Side-chain swaps in a nanobody against a Chitinophaga DUF1801 protein

The starting design is a 113-residue nanobody, modelled against helix and loop residues of a DUF1801 domain-containing protein from Chitinophaga. All structures and binding changes here are computed, not measured.

Target sequence: MANKIDEFVTKLKHPLKAEIEEAIKIIRGASNDLDEDVKWGGPSFDYKEPMATMNPRITDYVVFIFHKGELIKDKSGLLEPAPKGKAYLKLHSMKEIKDNKMNIQNIVKTWIKIMNA

Starting nanobody: DVQLQASGGGSVQAGGSLRLSCVASQNILRFEFLGWYRQVPGSQRERVALIIDEGTLIAGSVEGRFTISRDNAKNSIYLQMNNLKPEDSAVYYCRAIGDNSYWGQGTQVTVSS

Backbone model:
Amino acid sequence: MANKIDEFVTKLKHPLKAEIEEAIKIIRGASNDLDEDVKWGGPSFDYKEPMATMNPRITDYVVFIFHKGELIKDKSGLLEPAPKGKAYLKLHSMKEIKDNKMNIQNIVKTWIKIMNA
Amino acid sequence: DVQLQASGGGSVQAGGSLRLSCVASQNILRFEFLGWYRQVPGSQRERVALIIDEGTLIAGSVEGRFTISRDNAKNSIYLQMNNLKPEDSAVYYCRAIGDNSYWGQGTQVTVSS
């Protein structure tokens, strides 16, 4: 079966395409158990429940919406609170993405820890 | 070294309510997660509700009907179960998760149609 995120990104016309690819690689690297799909017009990652979806219509930065991000205790401060229990992960540059690899992966691992509880 | 005592189960007609209680032998603020789980014979234990420091997670099958809460002064967690259905019949277990995981002994809930 073809990976829907890879198909989506291959066709994507976005000024930050390289940054999007790196962020997806980092999220994948946090766990082999994430389910990948395209939902709401963007790359989506699930673990037992929906975790995060990228909004490709924002062109100034890479943004992942963590659907229940309020549950994720994030010491790094990367998650910005959003309405209805959501949180945003906003990544403005390749440097920011690479500098925060561990912090991004810890967010993903925390979601997995919650879902495995 | 951590003991959880669950209570409040019983028999109730469909549409009824029950409130489950679980008292911990240690300060519940020490735990990362506090939750209620249920099990019917022959099935795996399933998570019903979880308190995480900044919020709660409720299973979709009981969303809108069950509420989890805590009273830190009483070292207790609760499960309010409203509009009960026969499929809610199970043994209910409280759980506290920190460095280690601790379970209560369970309390039976039986919902008759």

Numbering runs sequentially along each chain, without an antibody scheme. The nanobody's F33, Y37, L50 and I97 gather around target A117, the last residue shown. In CDR1, F33 also lies against target K113 and I114, while E32 forms a salt bridge with K113. Framework R47 pairs with target E49 and hydrogen-bonds to the backbone of target I114, M115 and A117. In CDR2, I52 meets target L71 and I114, L57 rests on L71, and D53 pairs with target K73.

Every swap is in the nanobody, and each mutant is built from the running best and compared with it.

1. Briefly, what does I52V do to binding? Prediction: it improves it. Isoleucine touches target L71 and I114, while valine, a carbon smaller, keeps only I114. A lost contact does not explain a gain, though the smaller side chain may fit more easily. I52V is carried forward.

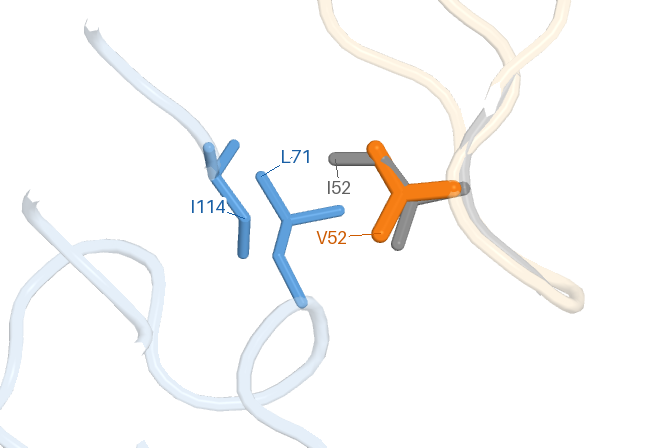
I52V beside target L71 and I114, with the old side chain gray, the new one orange and target residues blue. Dashes in these pictures mark polar contacts in a single prediction; only those that persist from model to model count as bonds in the text.

2. Do E32D and F33L raise binding? Prediction: no, they lower it sharply. The shorter acid keeps the salt bridge to target K113 but stops lying against it. Leucine only grazes target I114 and A117, and nanobody L50 loses A117. Both CDR1 side chains may lack reach, and neither is kept.

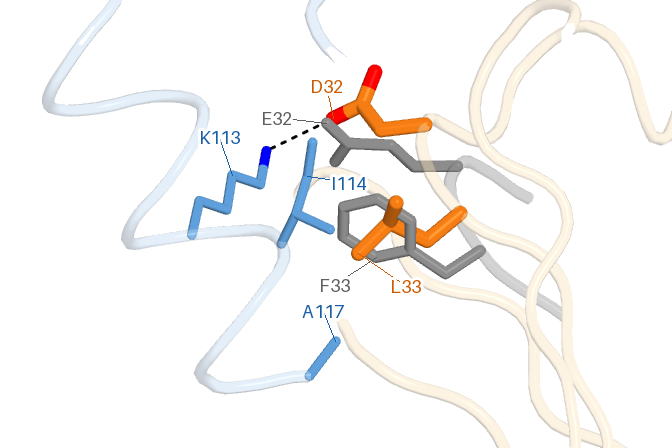
E32D and F33L with target K113, I114 and A117.

3. True or false: F33L with D53A costs some binding? Prediction: true. Leucine retains just a light touch on target A117, from which nanobody L50 and I97 also separate. Alanine trades a faint contact with target K73 for faint ones with E70 and L71. Looser packing around A117 is a plausible cause, but this pair cannot isolate it.

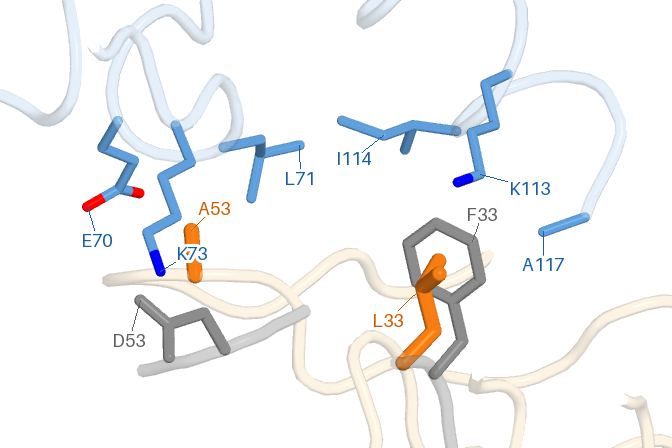
F33L and D53A with target E70, L71, K73, K113, I114 and A117.

4. How does L57Y affect binding? Prediction: it impairs it. In the running best, L57 lies against target K68, L71 and M115. Tyrosine keeps the latter two, loses K68 and reaches target E49 with a hydrogen bond. That bond apparently does not repay the cost of fitting a larger, more polar group.

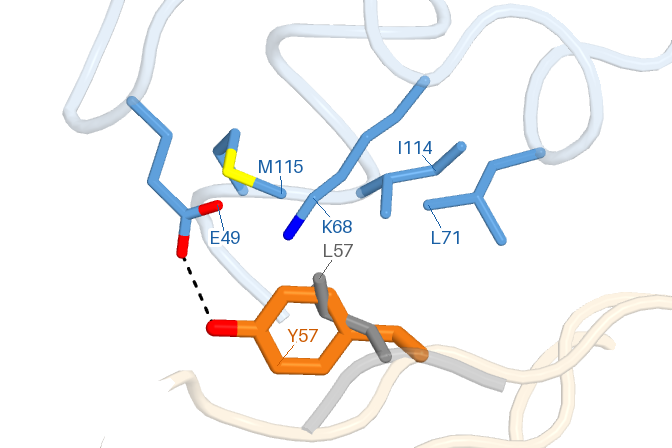
L57Y among target E49, K68, L71 and M115.

5. Does V52I with D53E strengthen binding? Prediction: no, it weakens it. Isoleucine regains target L71, glutamate turns a faint contact with target K73 into a salt bridge, and nanobody E54 now meets both. These added contacts do not explain the loss, although undoing the first swap may contribute.

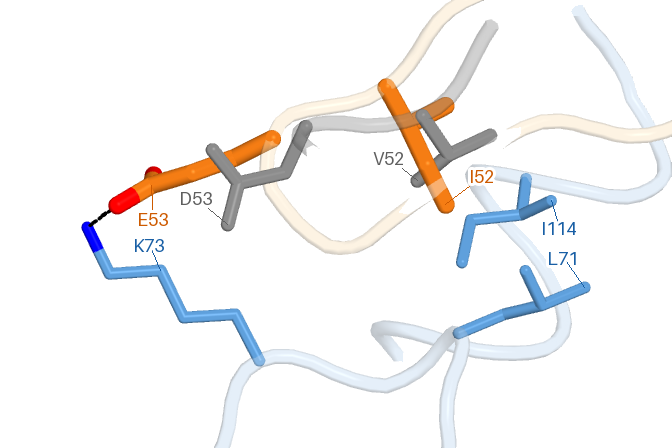
V52I and D53E near target L71, K73 and I114.

6. True or false: L29S with G55S gives up some binding? Prediction: false, binding is gained. Position 29 has no stable target contact before or after. G55 only brushes target L71, whereas serine settles against target E70. This small polar addition may explain the gain, but L29S could act indirectly. Both swaps join the running best.

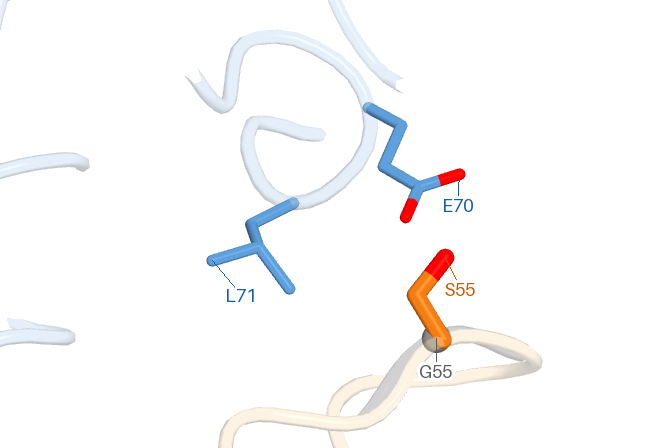
G55S beside target E70 and L71.

7. What do F33L and D53N do to binding? Prediction: they impair it. Asparagine rests against target K73 as aspartate does, but lacks the complementary charge. Leucine gives up the ring's contacts with target K113 and I114 and scarcely reaches A117. Either change could contribute.

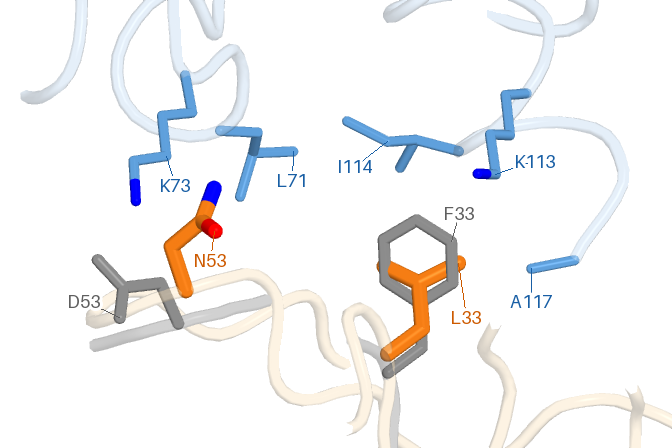
F33L and D53N with target K73, K113, I114 and A117.

8. Do S55A and L57S raise binding? Prediction: no, it falls steeply. Alanine keeps target E70 and adds L71, and serine at 57 still meets L71, but nanobody R47 loses its hydrogen bond to the backbone of target M115. Removing leucine's hydrophobic bulk may loosen this region, though the hydroxyl lost at 55 could matter too.

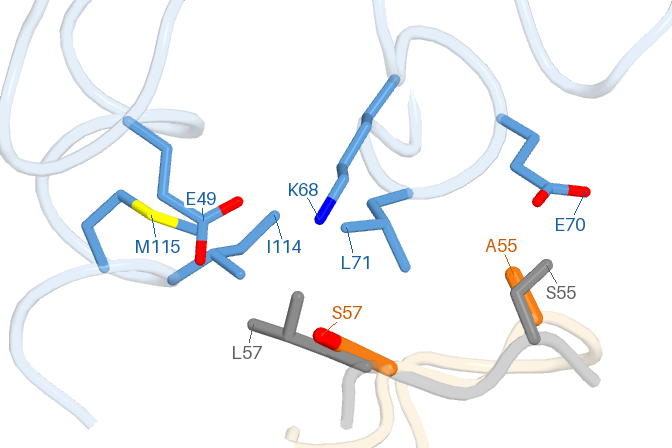
S55A and L57S with target E70, L71, M115 and their neighbours.

9. True or false: L50Q with V52P weakens binding? Prediction: true, and greatly. L50 and V52 provide nonpolar contacts to target A117 and I114, respectively. The mutant cannot be placed reliably, so its contacts are unknown. A polar amide may suit this patch poorly, and proline may distort the CDR2 backbone.

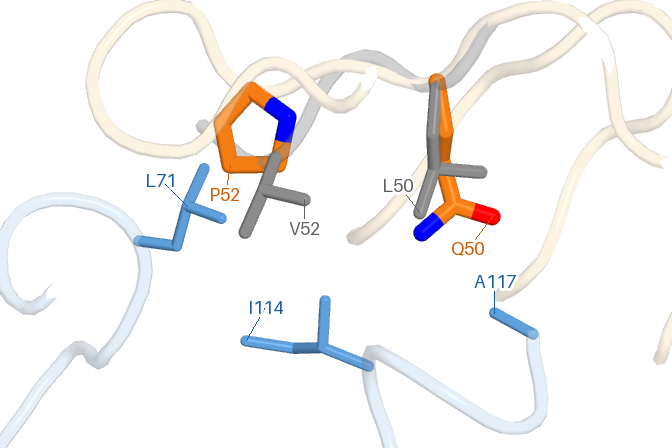
L50Q and V52P laid onto the earlier design's pose, near target L71, I114 and A117.

10. Briefly, what does L50Y do to binding? Prediction: it impairs it severely. Leucine fits against target A117, while tyrosine leaves the nanobody's placement uncertain. The ring is probably too bulky for a spot where several side chains converge.

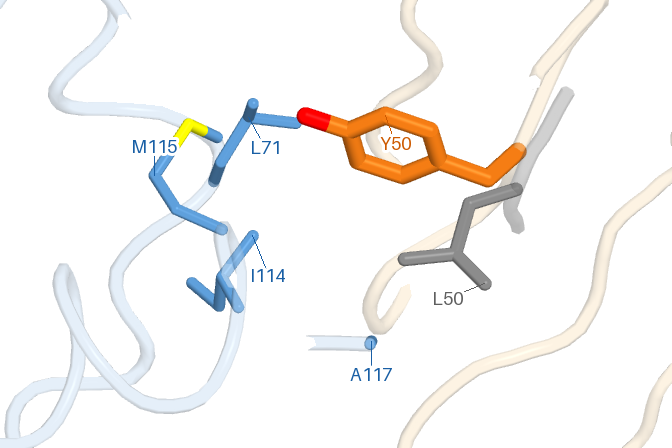
L50Y with target L71, I114, M115 and A117.

11. Do D53G and E54D raise binding? Prediction: they do. Glycine largely gives up contact with target K73, but position 54, previously without a steady partner, now forms a salt bridge to it. Nanobody S55 also gains a hydrogen bond to target E70. Glycine's flexibility may let the loop aim both groups better, though the swaps are not tested apart. Both are carried forward.

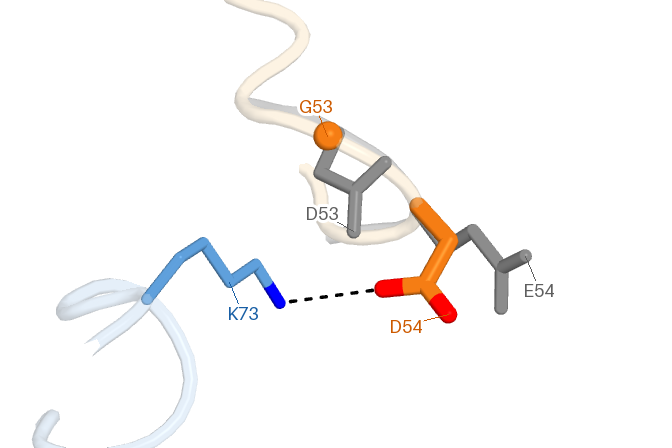
D53G and E54D beside target K73.

12. True or false: L50I with R95E costs some binding? Prediction: true, a great deal. Beforehand, L50 sits against target A117 and R95 in CDR3 just grazes it; afterwards, no dependable arrangement emerges. Isoleucine's different branching or the charge reversal could be responsible.

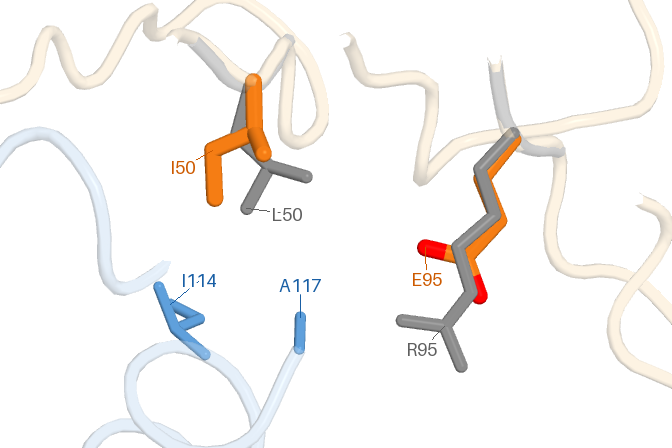
L50I and R95E laid onto the earlier design's pose, near target I114 and A117.

13. How does F33W affect binding? Prediction: it impairs it. Tryptophan covers target K113, I114 and A117, as phenylalanine does, but nanobody E32, V52 and L50 lose their respective packing against those residues. The larger ring seems to hold its neighbours away.

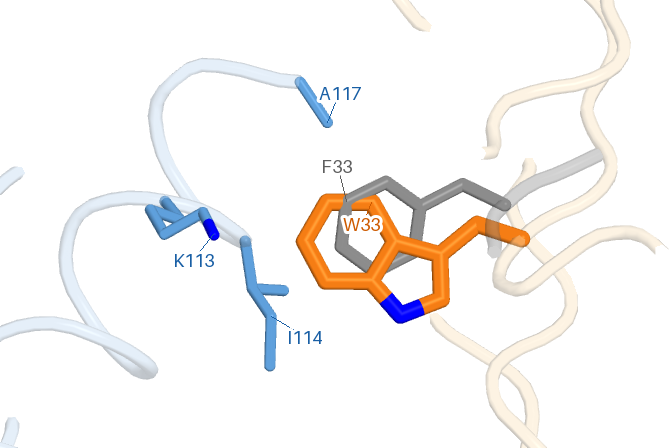
F33W against target K113, I114 and A117.

14. Does E32Y increase binding? Prediction: no, it decreases it. Tyrosine still lies against target K113 but cannot replace glutamate's salt bridge. This suggests that the negative charge matters beyond simple contact.

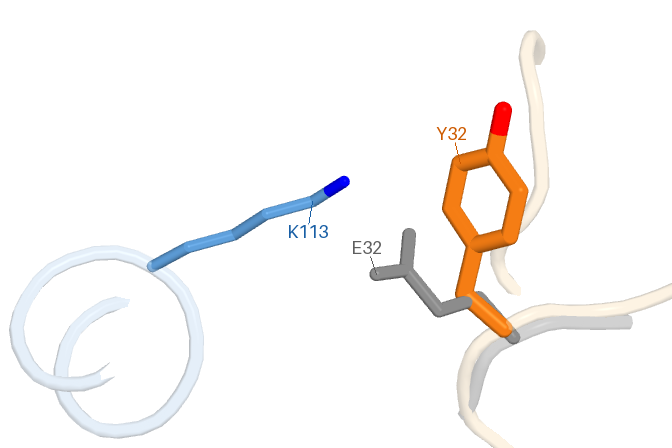
E32Y beside target K113.

15. True or false: T56V with R95F loses some binding? Prediction: true. Before and after, position 56 only skims target L71 and position 95 only skims target A117. Elsewhere, nanobody Y37 loses A117, and V52 loses a contact with L71 that it has in the running best. The harm may therefore be indirect.

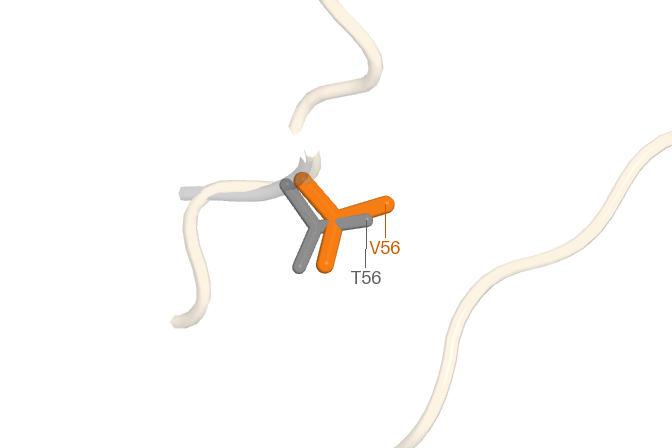
T56V, with no target residue close enough to draw.

16. What do E32L and L50N do to binding? Prediction: they impair it heavily. The swaps remove the acid that pairs with target K113 and make a nonpolar partner of target A117 polar. Either could hurt, but there is no trustworthy model of the new contacts.

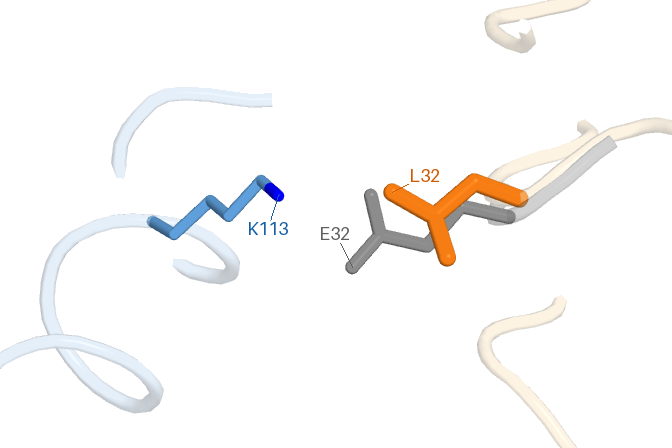
E32L laid onto the earlier design's pose, beside target K113.

17. Does F33L with L50Y raise binding? Prediction: no, it lowers it greatly. Both original residues help enclose target A117, and the mutant has no reliable placement. Shrinking position 33 evidently fails to compensate for tyrosine at 50, which is very damaging alone.

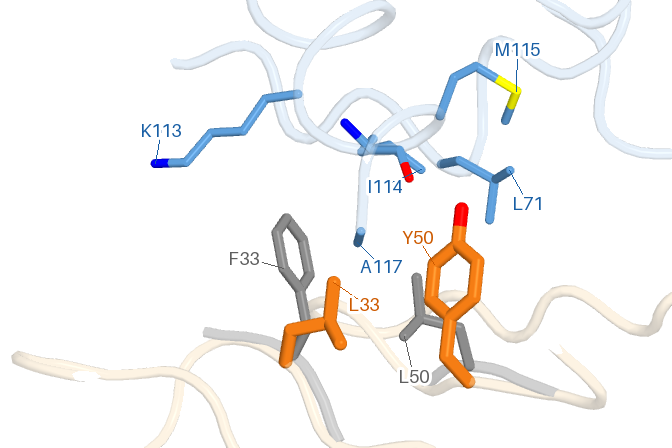
F33L and L50Y with target K113, I114, A117 and their neighbours.

18. True or false: F33L alone costs some binding? Prediction: true. Leucine loses target K113 and I114 and hardly reaches A117. Nanobody E32 also loses its packing against K113, and S55 its hydrogen bond to target E70. With the swap isolated, the flat phenyl ring appears to support contacts beyond its own.

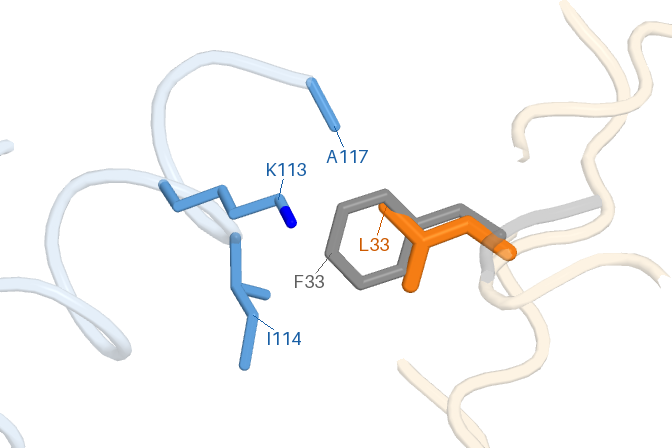
F33L with target K113, I114 and A117.

19. Briefly, what does S55H do to binding? Prediction: it has about no effect. Serine hydrogen-bonds to target E70 and K73. Histidine keeps E70, drops K73 and adds packing against target L71. Meanwhile, nanobody L57 gains target K68, and D54 loses its salt bridge. The changes seem to cancel, and S55 stays.

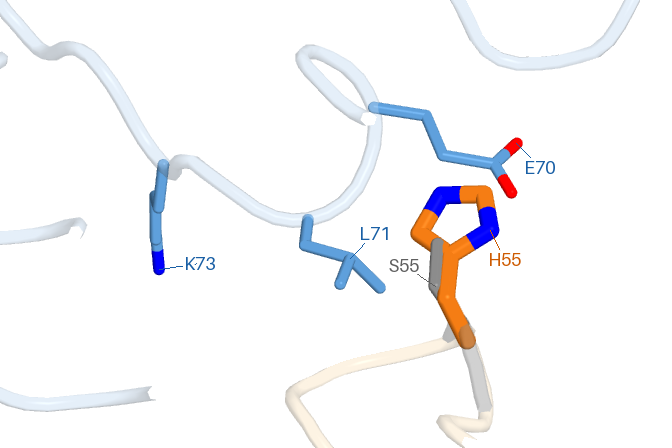
S55H beside target E70, L71 and K73.

The overall best is mutant 11, which carries L29S, I52V, D53G, E54D and G55S. It is predicted to bind far better than the start, with a confidently modelled interface.

Final nanobody: DVQLQASGGGSVQAGGSLRLSCVASQNISRFEFLGWYRQVPGSQRERVALIVGDSTLIAGSVEGRFTISRDNAKNSIYLQMNNLKPEDSAVYYCRAIGDNSYWGQGTQVTVSS

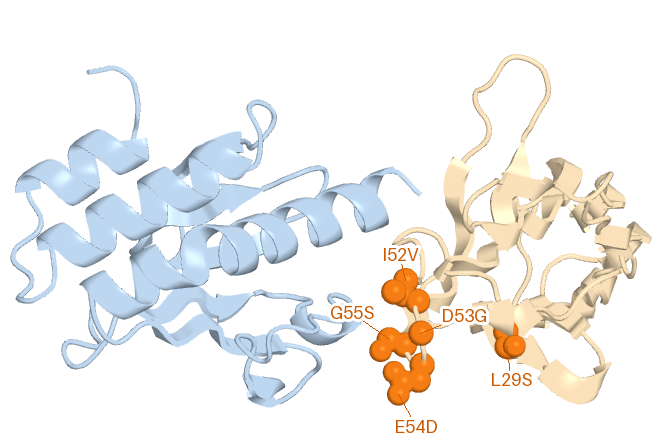
The final complex, with the target pale blue, the nanobody pale orange and side chains that differ from the start as orange spheres.

The predictions favor a closely fitted, mostly nonpolar surround for target A117, built from nanobody F33, Y37, L50 and I97, with R47 bonding to the nearby target backbone. Phenylalanine at 33 outperforms both leucine and tryptophan. Leucine is the choice at 50, where every replacement fares far worse, though only tyrosine is tested alone. Y37, R47 and I97 are never varied, so their case rests on contacts.

Against target L71 and I114, the predictions favor modest aliphatic side chains, with valine at nanobody position 52 and leucine at 57. They also favor an acid for each of two target lysines: E32 for K113, and D54, next to glycine at 53, for K73. At 55, either serine or histidine can hydrogen-bond to target E70. The changes to avoid are larger rings at 33, 50 or 57, leucine at 33, loss of the charge at 32 and, on the evidence of paired swaps, polar residues at 50 or 57 and replacement of R95. Added contacts alone do not ensure better predicted binding.